# Recognizing an aromatic ridge on a DUF1488 protein

A protein surface that mixes aromatic rings with exposed backbone poses two problems at once. A binder must cover the rings with nonpolar atoms while replacing the hydrogen bonds that nearby polar groups would otherwise make with water. Here the surface belonged to a DUF1488 family protein from Paraburkholderia, and its partner was a helical minibinder of 72 residues.

Target sequence: MSQPTAHLTEPILSADSSVWFSAYRFGWGYCAYSLPCEVVCEKLGATDESPKQLMLAFALNKSRLARVIEHRYPLLVNERITLAATDL

Starting binder: SDKEILEAFREFLGKQIKILKKYAGSNLKAYEGLELVKNIYERLKKGHYGFLTVHEARKLKKVFEKNVKKVQ

Co-folded model of the target and the binder:
Amino acid sequence: MSQPTAHLTEPILSADSSVWFSAYRFGWGYCAYSLPCEVVCEKLGATDESPKQLMLAFALNKSRLARVIEHRYPLLVNERITLAATDL
Amino acid sequence: SDKEILEAFREFLGKQIKILKKYAGSNLKAYEGLELVKNIYERLKKGHYGFLTVHEARKLKKVFEKNVKKVQ
């Protein structure tokens, strides 16, 4: 229960406007994620797919994203994991 | 190139592992740092670069450098 919250890295935008970030924690591991722009709009409140709106929506929802990821044990995967709307 | 940068990061992680192993038996931060560094290193050693950007690697390098300084 007293496990520290995973750290979210600074996000970046991919070529297809997905928001890329990763989560890591000492003693656990490192897991990379992708938020499709449509998921950011639908679930995180971005008003359009502009970089400003996508990055603002990410910033305003960091606690929610950390909580979603915290309830999943990090998996060793070799590729970035795409978060679906149903994951949020 | 991005691959060359990530290969240099892999070599850096190898050095971090050698250092952290010296302290992991008696220092919790060293043990926890070792586990995280090994998690990343093993994937890079196998040639799996798709989970990590150069940007992320540069940020992590600074994080790991700070951790090693604290455990030494």

The target presented a ridge of Tyr24, Phe26 and Tyr30, bordered by polar side chains and loops. The binder faced it with helix 2, helix 3 and the loop between them. All structures and effects on binding described here were computed, and none was measured.

## 1. G33I and E35K

Grafting G33I and E35K onto the starting design improved its predicted grip on the target. In binder helix 2, Gly33 had only grazed the target's Phe26, whereas isoleucine packed against it. Lys35 lay against the target's Gly27, where glutamate had found no steady partner. Either contact may have helped by covering more of this loop, and both changes entered the running best.

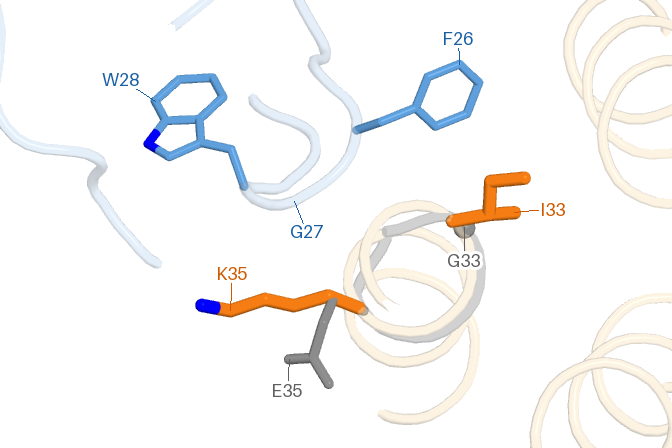
G33I and E35K beside target Phe26, Gly27 and Trp28, with old side chains gray, new ones orange and target residues blue. Dashes in these pictures mark polar contacts in a single prediction; a bond that most other predictions lack is treated as absent in the text.

## 2. L36I, E56Q and L60I

The variant with L36I, E56Q and L60I was predicted to be far less able to bind, and was set aside. The binder's Leu36 and Leu60 had both packed against target Tyr24 and Tyr30, while its Glu56 had formed a salt bridge with target Arg80. No reliable pose emerged, but branching closer to the backbone could have spoiled the packing, and glutamine lacked the charge for that bridge.

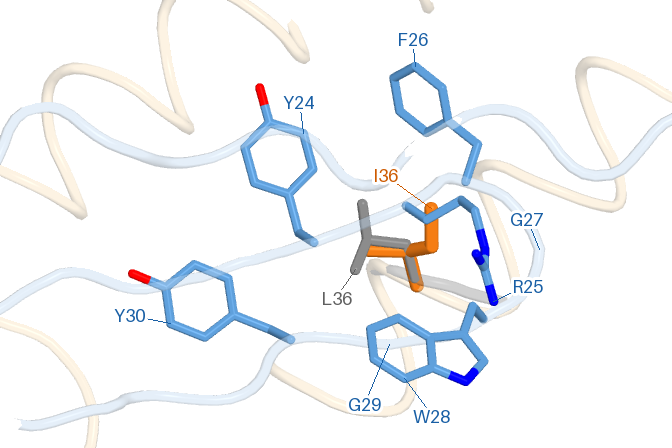
L36I laid onto the earlier pose, near target Tyr24, Phe26 and Tyr30.

## 3. L36Y and H48L

For the variant with L36Y and H48L, predicted binding deteriorated sharply, and neither change was kept. Binder Leu36 had nestled among the ridge's rings, and His48 in the connecting loop had hydrogen-bonded to target Asn78. The variant could not be placed with confidence, so crowding by tyrosine and loss of that bond remained conjectures.

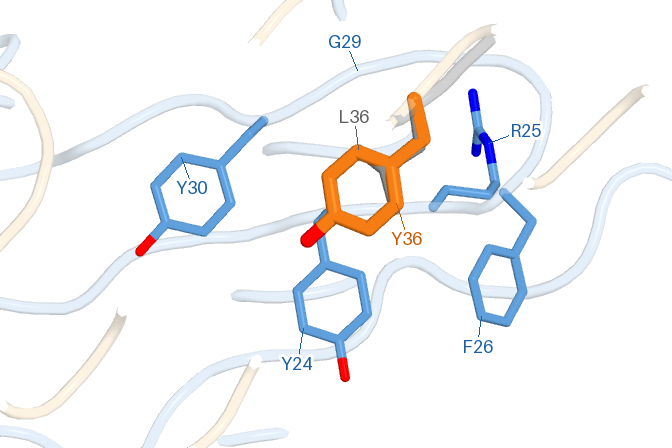
L36Y superimposed on the earlier pose, among target Tyr24, Phe26 and Tyr30.

## 4. G50Y and L52R

G50Y with L52R: a far worse binder by prediction, and one not carried forward. In the binder's loop, Gly50 had skimmed target Arg80 and Leu52 had rested on target Tyr30. The new arrangement was uncertain. Replacing glycine may have strained the turn, or arginine may have brought charge into a nonpolar contact.

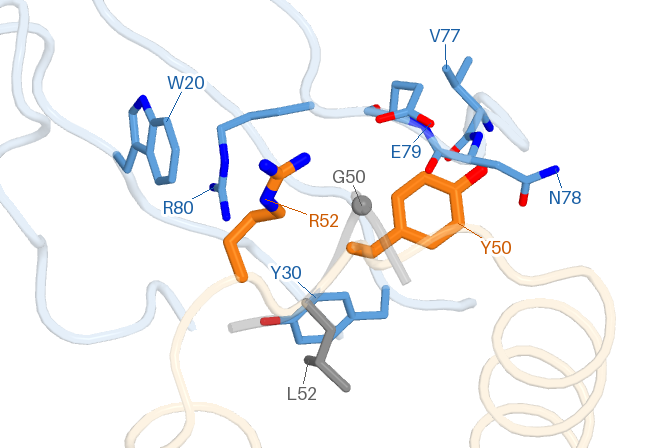
G50Y and L52R laid onto the earlier pose, near target Trp20, Tyr30 and Arg80.

## 5. H48T and F51M

Grafting H48T and F51M onto the running best loosened its modelled grip, so both were dropped. The binder's Thr48 preserved the hydrogen bond to target Asn78. Its Met51 still touched target Tyr30, even adding a backbone hydrogen bond there and contact with Asn78. These contacts did not explain the decline.

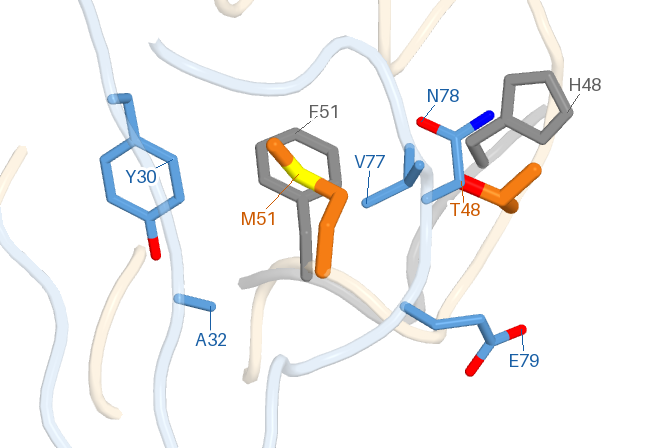
H48T and F51M beside target Tyr30, Ala32 and Asn78.

## 6. K29M and F51M

The variant with K29M and F51M was expected to be less able to bind, and the running best stood. Both methionines kept their predecessors' target partners, Phe26 for position 29 in helix 2 and Tyr30 for position 51. Sharing F51M with the previous design suggested that a rigid ring suited Tyr30 better than a flexible chain, although neither design isolated that change.

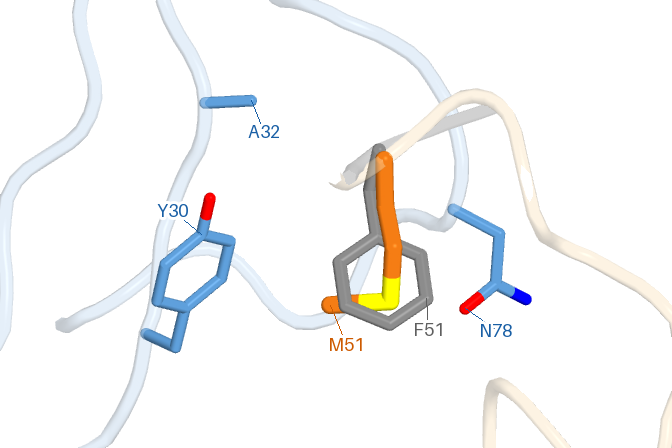
F51M beside target Tyr30, Ala32 and Asn78.

## 7. L28E, N39Q and K59E

With L28E, N39Q and K59E, computed binding improved, giving a new running best. In binder helix 3, Glu59 exchanged lysine's salt bridge with target Glu10 for a hydrogen bond to that residue's backbone and packing on target Thr9. In helix 2, Gln39 kept a bond to the backbone of target Tyr30 but left neighboring Gly29, while position 28 made no steady contact before or after.

Elsewhere, binder Phe51, His55 and Val63 gained contacts, and Glu32, Lys35 and Arg43 lost some. The benefit may have come from this wider adjustment, and no single change could be credited.

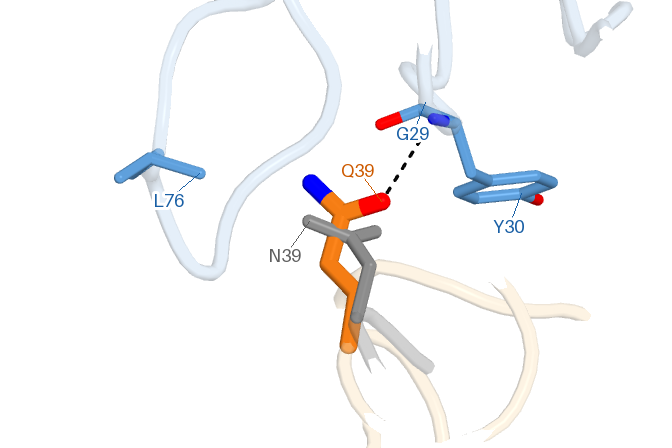
N39Q beside target Gly29, Tyr30 and Leu76.

## 8. R43K and E59N

R43K with E59N: a worse predicted binder, which left the running best in place. Arg43 in binder helix 2 had bonded to the backbone of target Leu75 and packed on Leu76, whereas lysine bonded only to the backbone of target Val77. Binder Asn59 retained contact with target Thr9 but lost the Glu10 backbone bond. Shorter reach at either position may have been responsible.

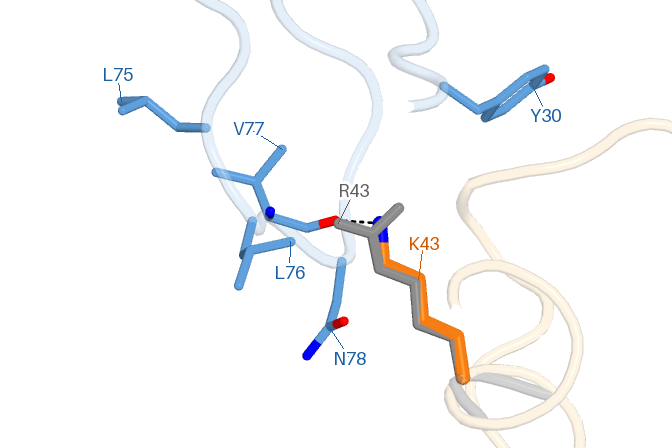
R43K beside target Leu75, Leu76 and Val77.

## 9. L52K and L60K

Grafting L52K and L60K onto the running best greatly loosened its predicted grip, and both were discarded. The two binder leucines had helped cover target Tyr30. No dependable complex was obtained, but burying lysine charges in their place would plausibly have carried a heavy desolvation cost.

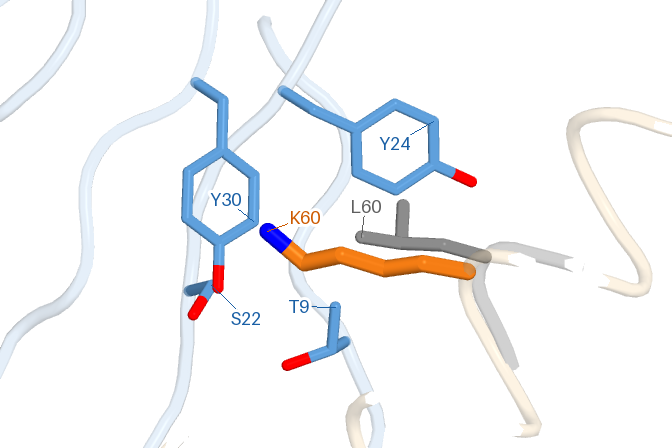
L60K laid onto the earlier pose, near target Tyr24 and Tyr30.

## 10. Q39M and E56K

The variant with Q39M and E56K was computed to be far less able to bind, and was not retained. Binder Glu56 had hydrogen-bonded to target Ser22 and Tyr30 while pairing with Arg80. Although the new pose was unresolved, lysine could have repelled that arginine, and methionine lacked the amide with which binder Gln39 had engaged the target backbone.

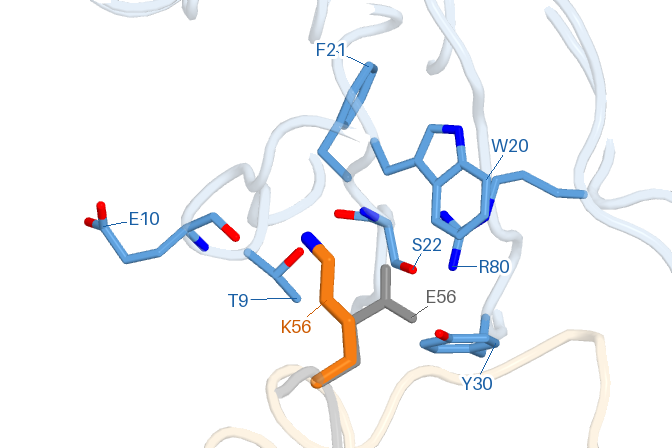
E56K superimposed on the earlier pose, near target Ser22, Tyr30 and Arg80.

## 11. E32N and H48N

For the variant with E32N and H48N, predicted binding persisted about unchanged, and the running best stayed. Binder Asn32 still packed on target Phe26 and Gly27, and Asn48 on target Asn78. The hydrogen bond to Asn78 disappeared, as did binder Lys29's contact with Phe26, suggesting that neither mattered much.

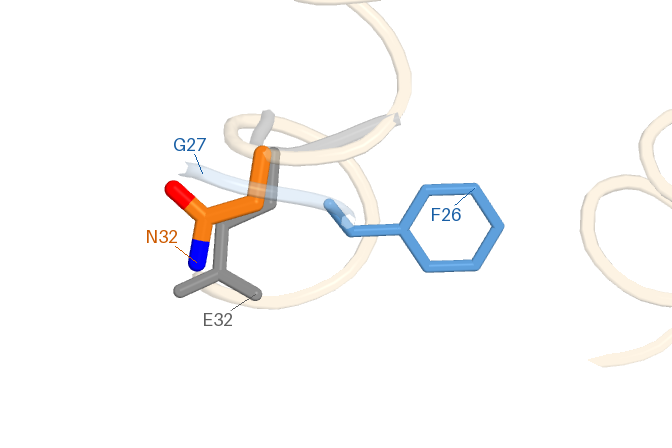
E32N beside target Phe26 and Gly27.

## 12. Q39N and E42I

Q39N with E42I: a better binder by prediction, and the new running best. Back at binder position 39, asparagine packed on target Gly29 while holding the Tyr30 backbone. Binder Glu32 and Lys35 regained interactions with target Gly27, and Arg43 its bond to the Tyr30 backbone. The shorter amide may have seated helix 2 more snugly, although Ile42, without any steady target contact, could have contributed indirectly.

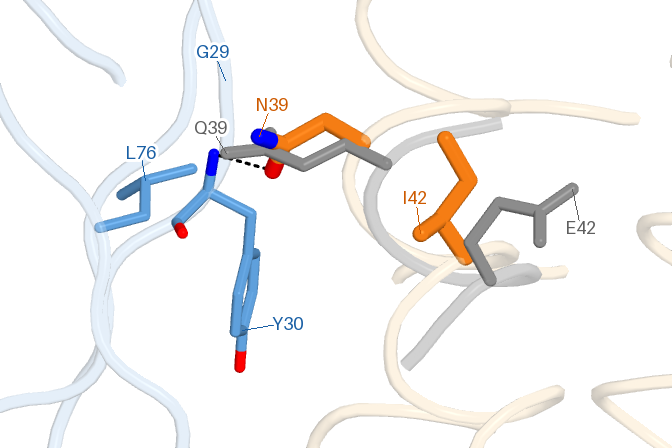
Q39N and E42I shown with target Gly29, Tyr30 and Leu76.

## 13. N39H and E56Q

Grafting N39H and E56Q onto the running best severely loosened its modelled grip, so neither was adopted. Binder Gln56 kept the hydrogen bonds to target Ser22 and Tyr30 but lost the Arg80 salt bridge. Binder His39 added packing on target Tyr30 and Leu76, while Phe51 parted from target Glu79. The missing negative charge was a likely cause, consistent with designs 2 and 10, though histidine's bulk could not be excluded.

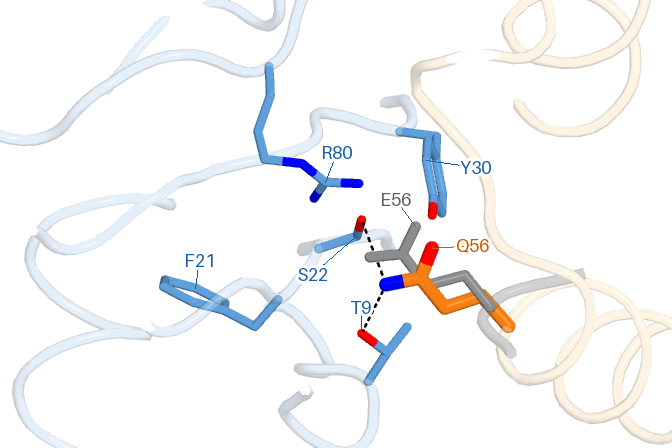
E56Q beside target Ser22, Tyr30 and Arg80.

## 14. G50D, L60W and N67E

The variant with G50D, L60W and N67E was predicted to be far less able to bind, and went no further. Binder Leu60 had fitted against target Tyr24 and Tyr30, Asn67 had touched target Phe26, and Gly50 had brushed the target loop around Glu79. With no trustworthy pose, an oversized tryptophan and badly placed carboxylates were only possible explanations.

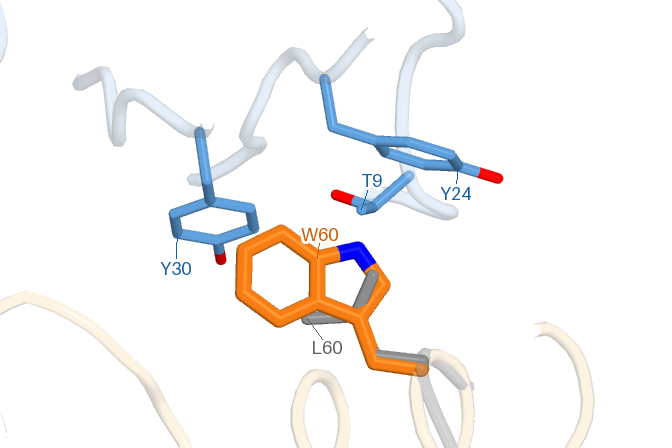
L60W laid onto the earlier pose, near target Thr9, Tyr24 and Tyr30.

## 15. I33V and E59L

With I33V and E59L, computed binding deteriorated, and the pair was left behind. Binder Val33 still met target Phe26, and Lys35 gained a bond to the backbone of target Gly27. Binder Leu59, however, scarcely reached target Thr9 and Tyr24 and lost the Glu10 backbone bond. As in design 8, that loss may have mattered.

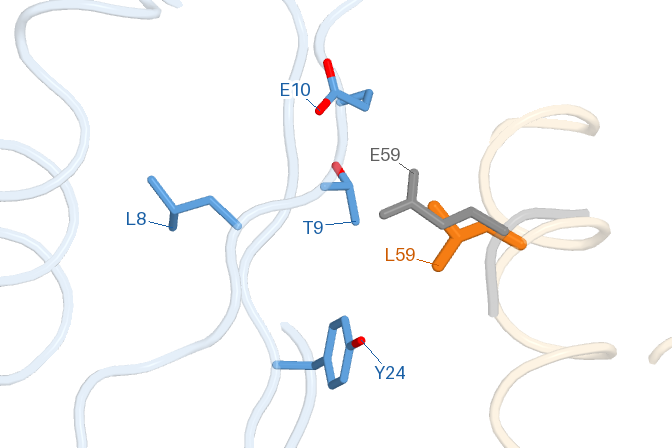
E59L beside target Thr9, Glu10 and Tyr24.

## 16. I33T and K35M

I33T with K35M: essentially no change in predicted binding, so the running best remained. Binder Thr33 and Met35 maintained contact with target Phe26 and Gly27, respectively, although binder Phe64 slipped off Phe26. This edge of the interface appeared to tolerate varied chemistry.

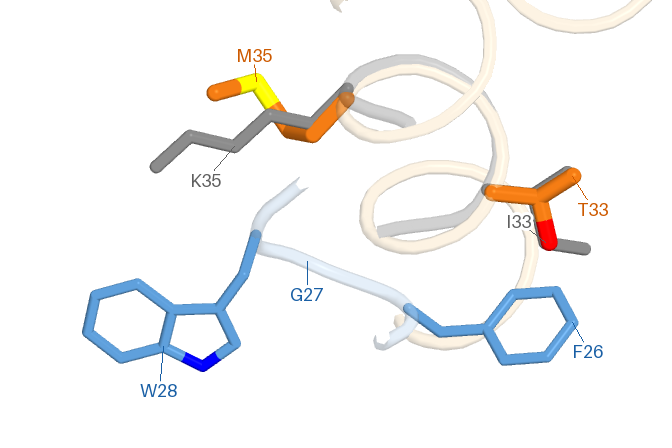
I33T and K35M beside target Phe26, Gly27 and Trp28.

## What the target wants from a binder

Design 12 was the best overall, with a confidently modelled interface and far better predicted binding than the start. It differed by L28E, G33I, E35K, E42I and K59E.

Final binder: SDKEILEAFREFLGKQIKILKKYAGSNEKAYEILKLVKNIYIRLKKGHYGFLTVHEARELKKVFEKNVKKVQ

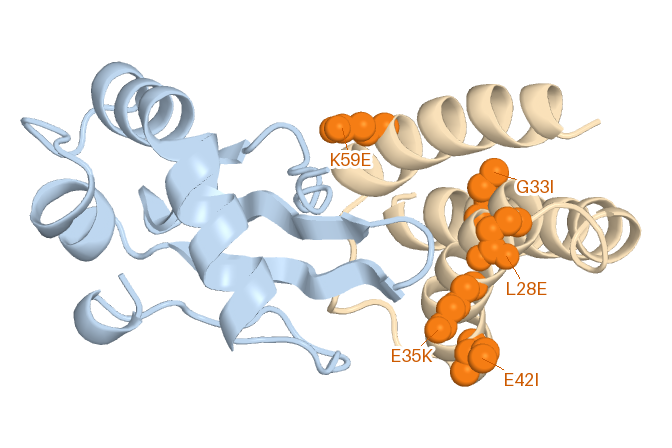
The final complex, with the target pale blue, the binder pale orange and side chains that differ from the start as orange spheres.

The predictions favored leucines at binder positions 36, 52 and 60 and phenylalanine at 51, gathered around the target's Tyr30. Beside them they favored Glu56, whose carboxylate joined target Ser22, Tyr30 and Arg80. Around this center, the preferred binder residues were Asn39, Arg43 and Glu59, polar groups that reached exposed target backbone. Positions 33 and 35 appeared to need side chains that covered target Phe26 and Gly27, with latitude in their identity, and positions 32 and 48 accepted asparagine.

The predictions disfavored designs that neutralized or reversed the charge at binder position 56, or replaced the central leucines with charged, bulkier or differently branched residues. Because changes always came in groups, each of these preferences remained an inference.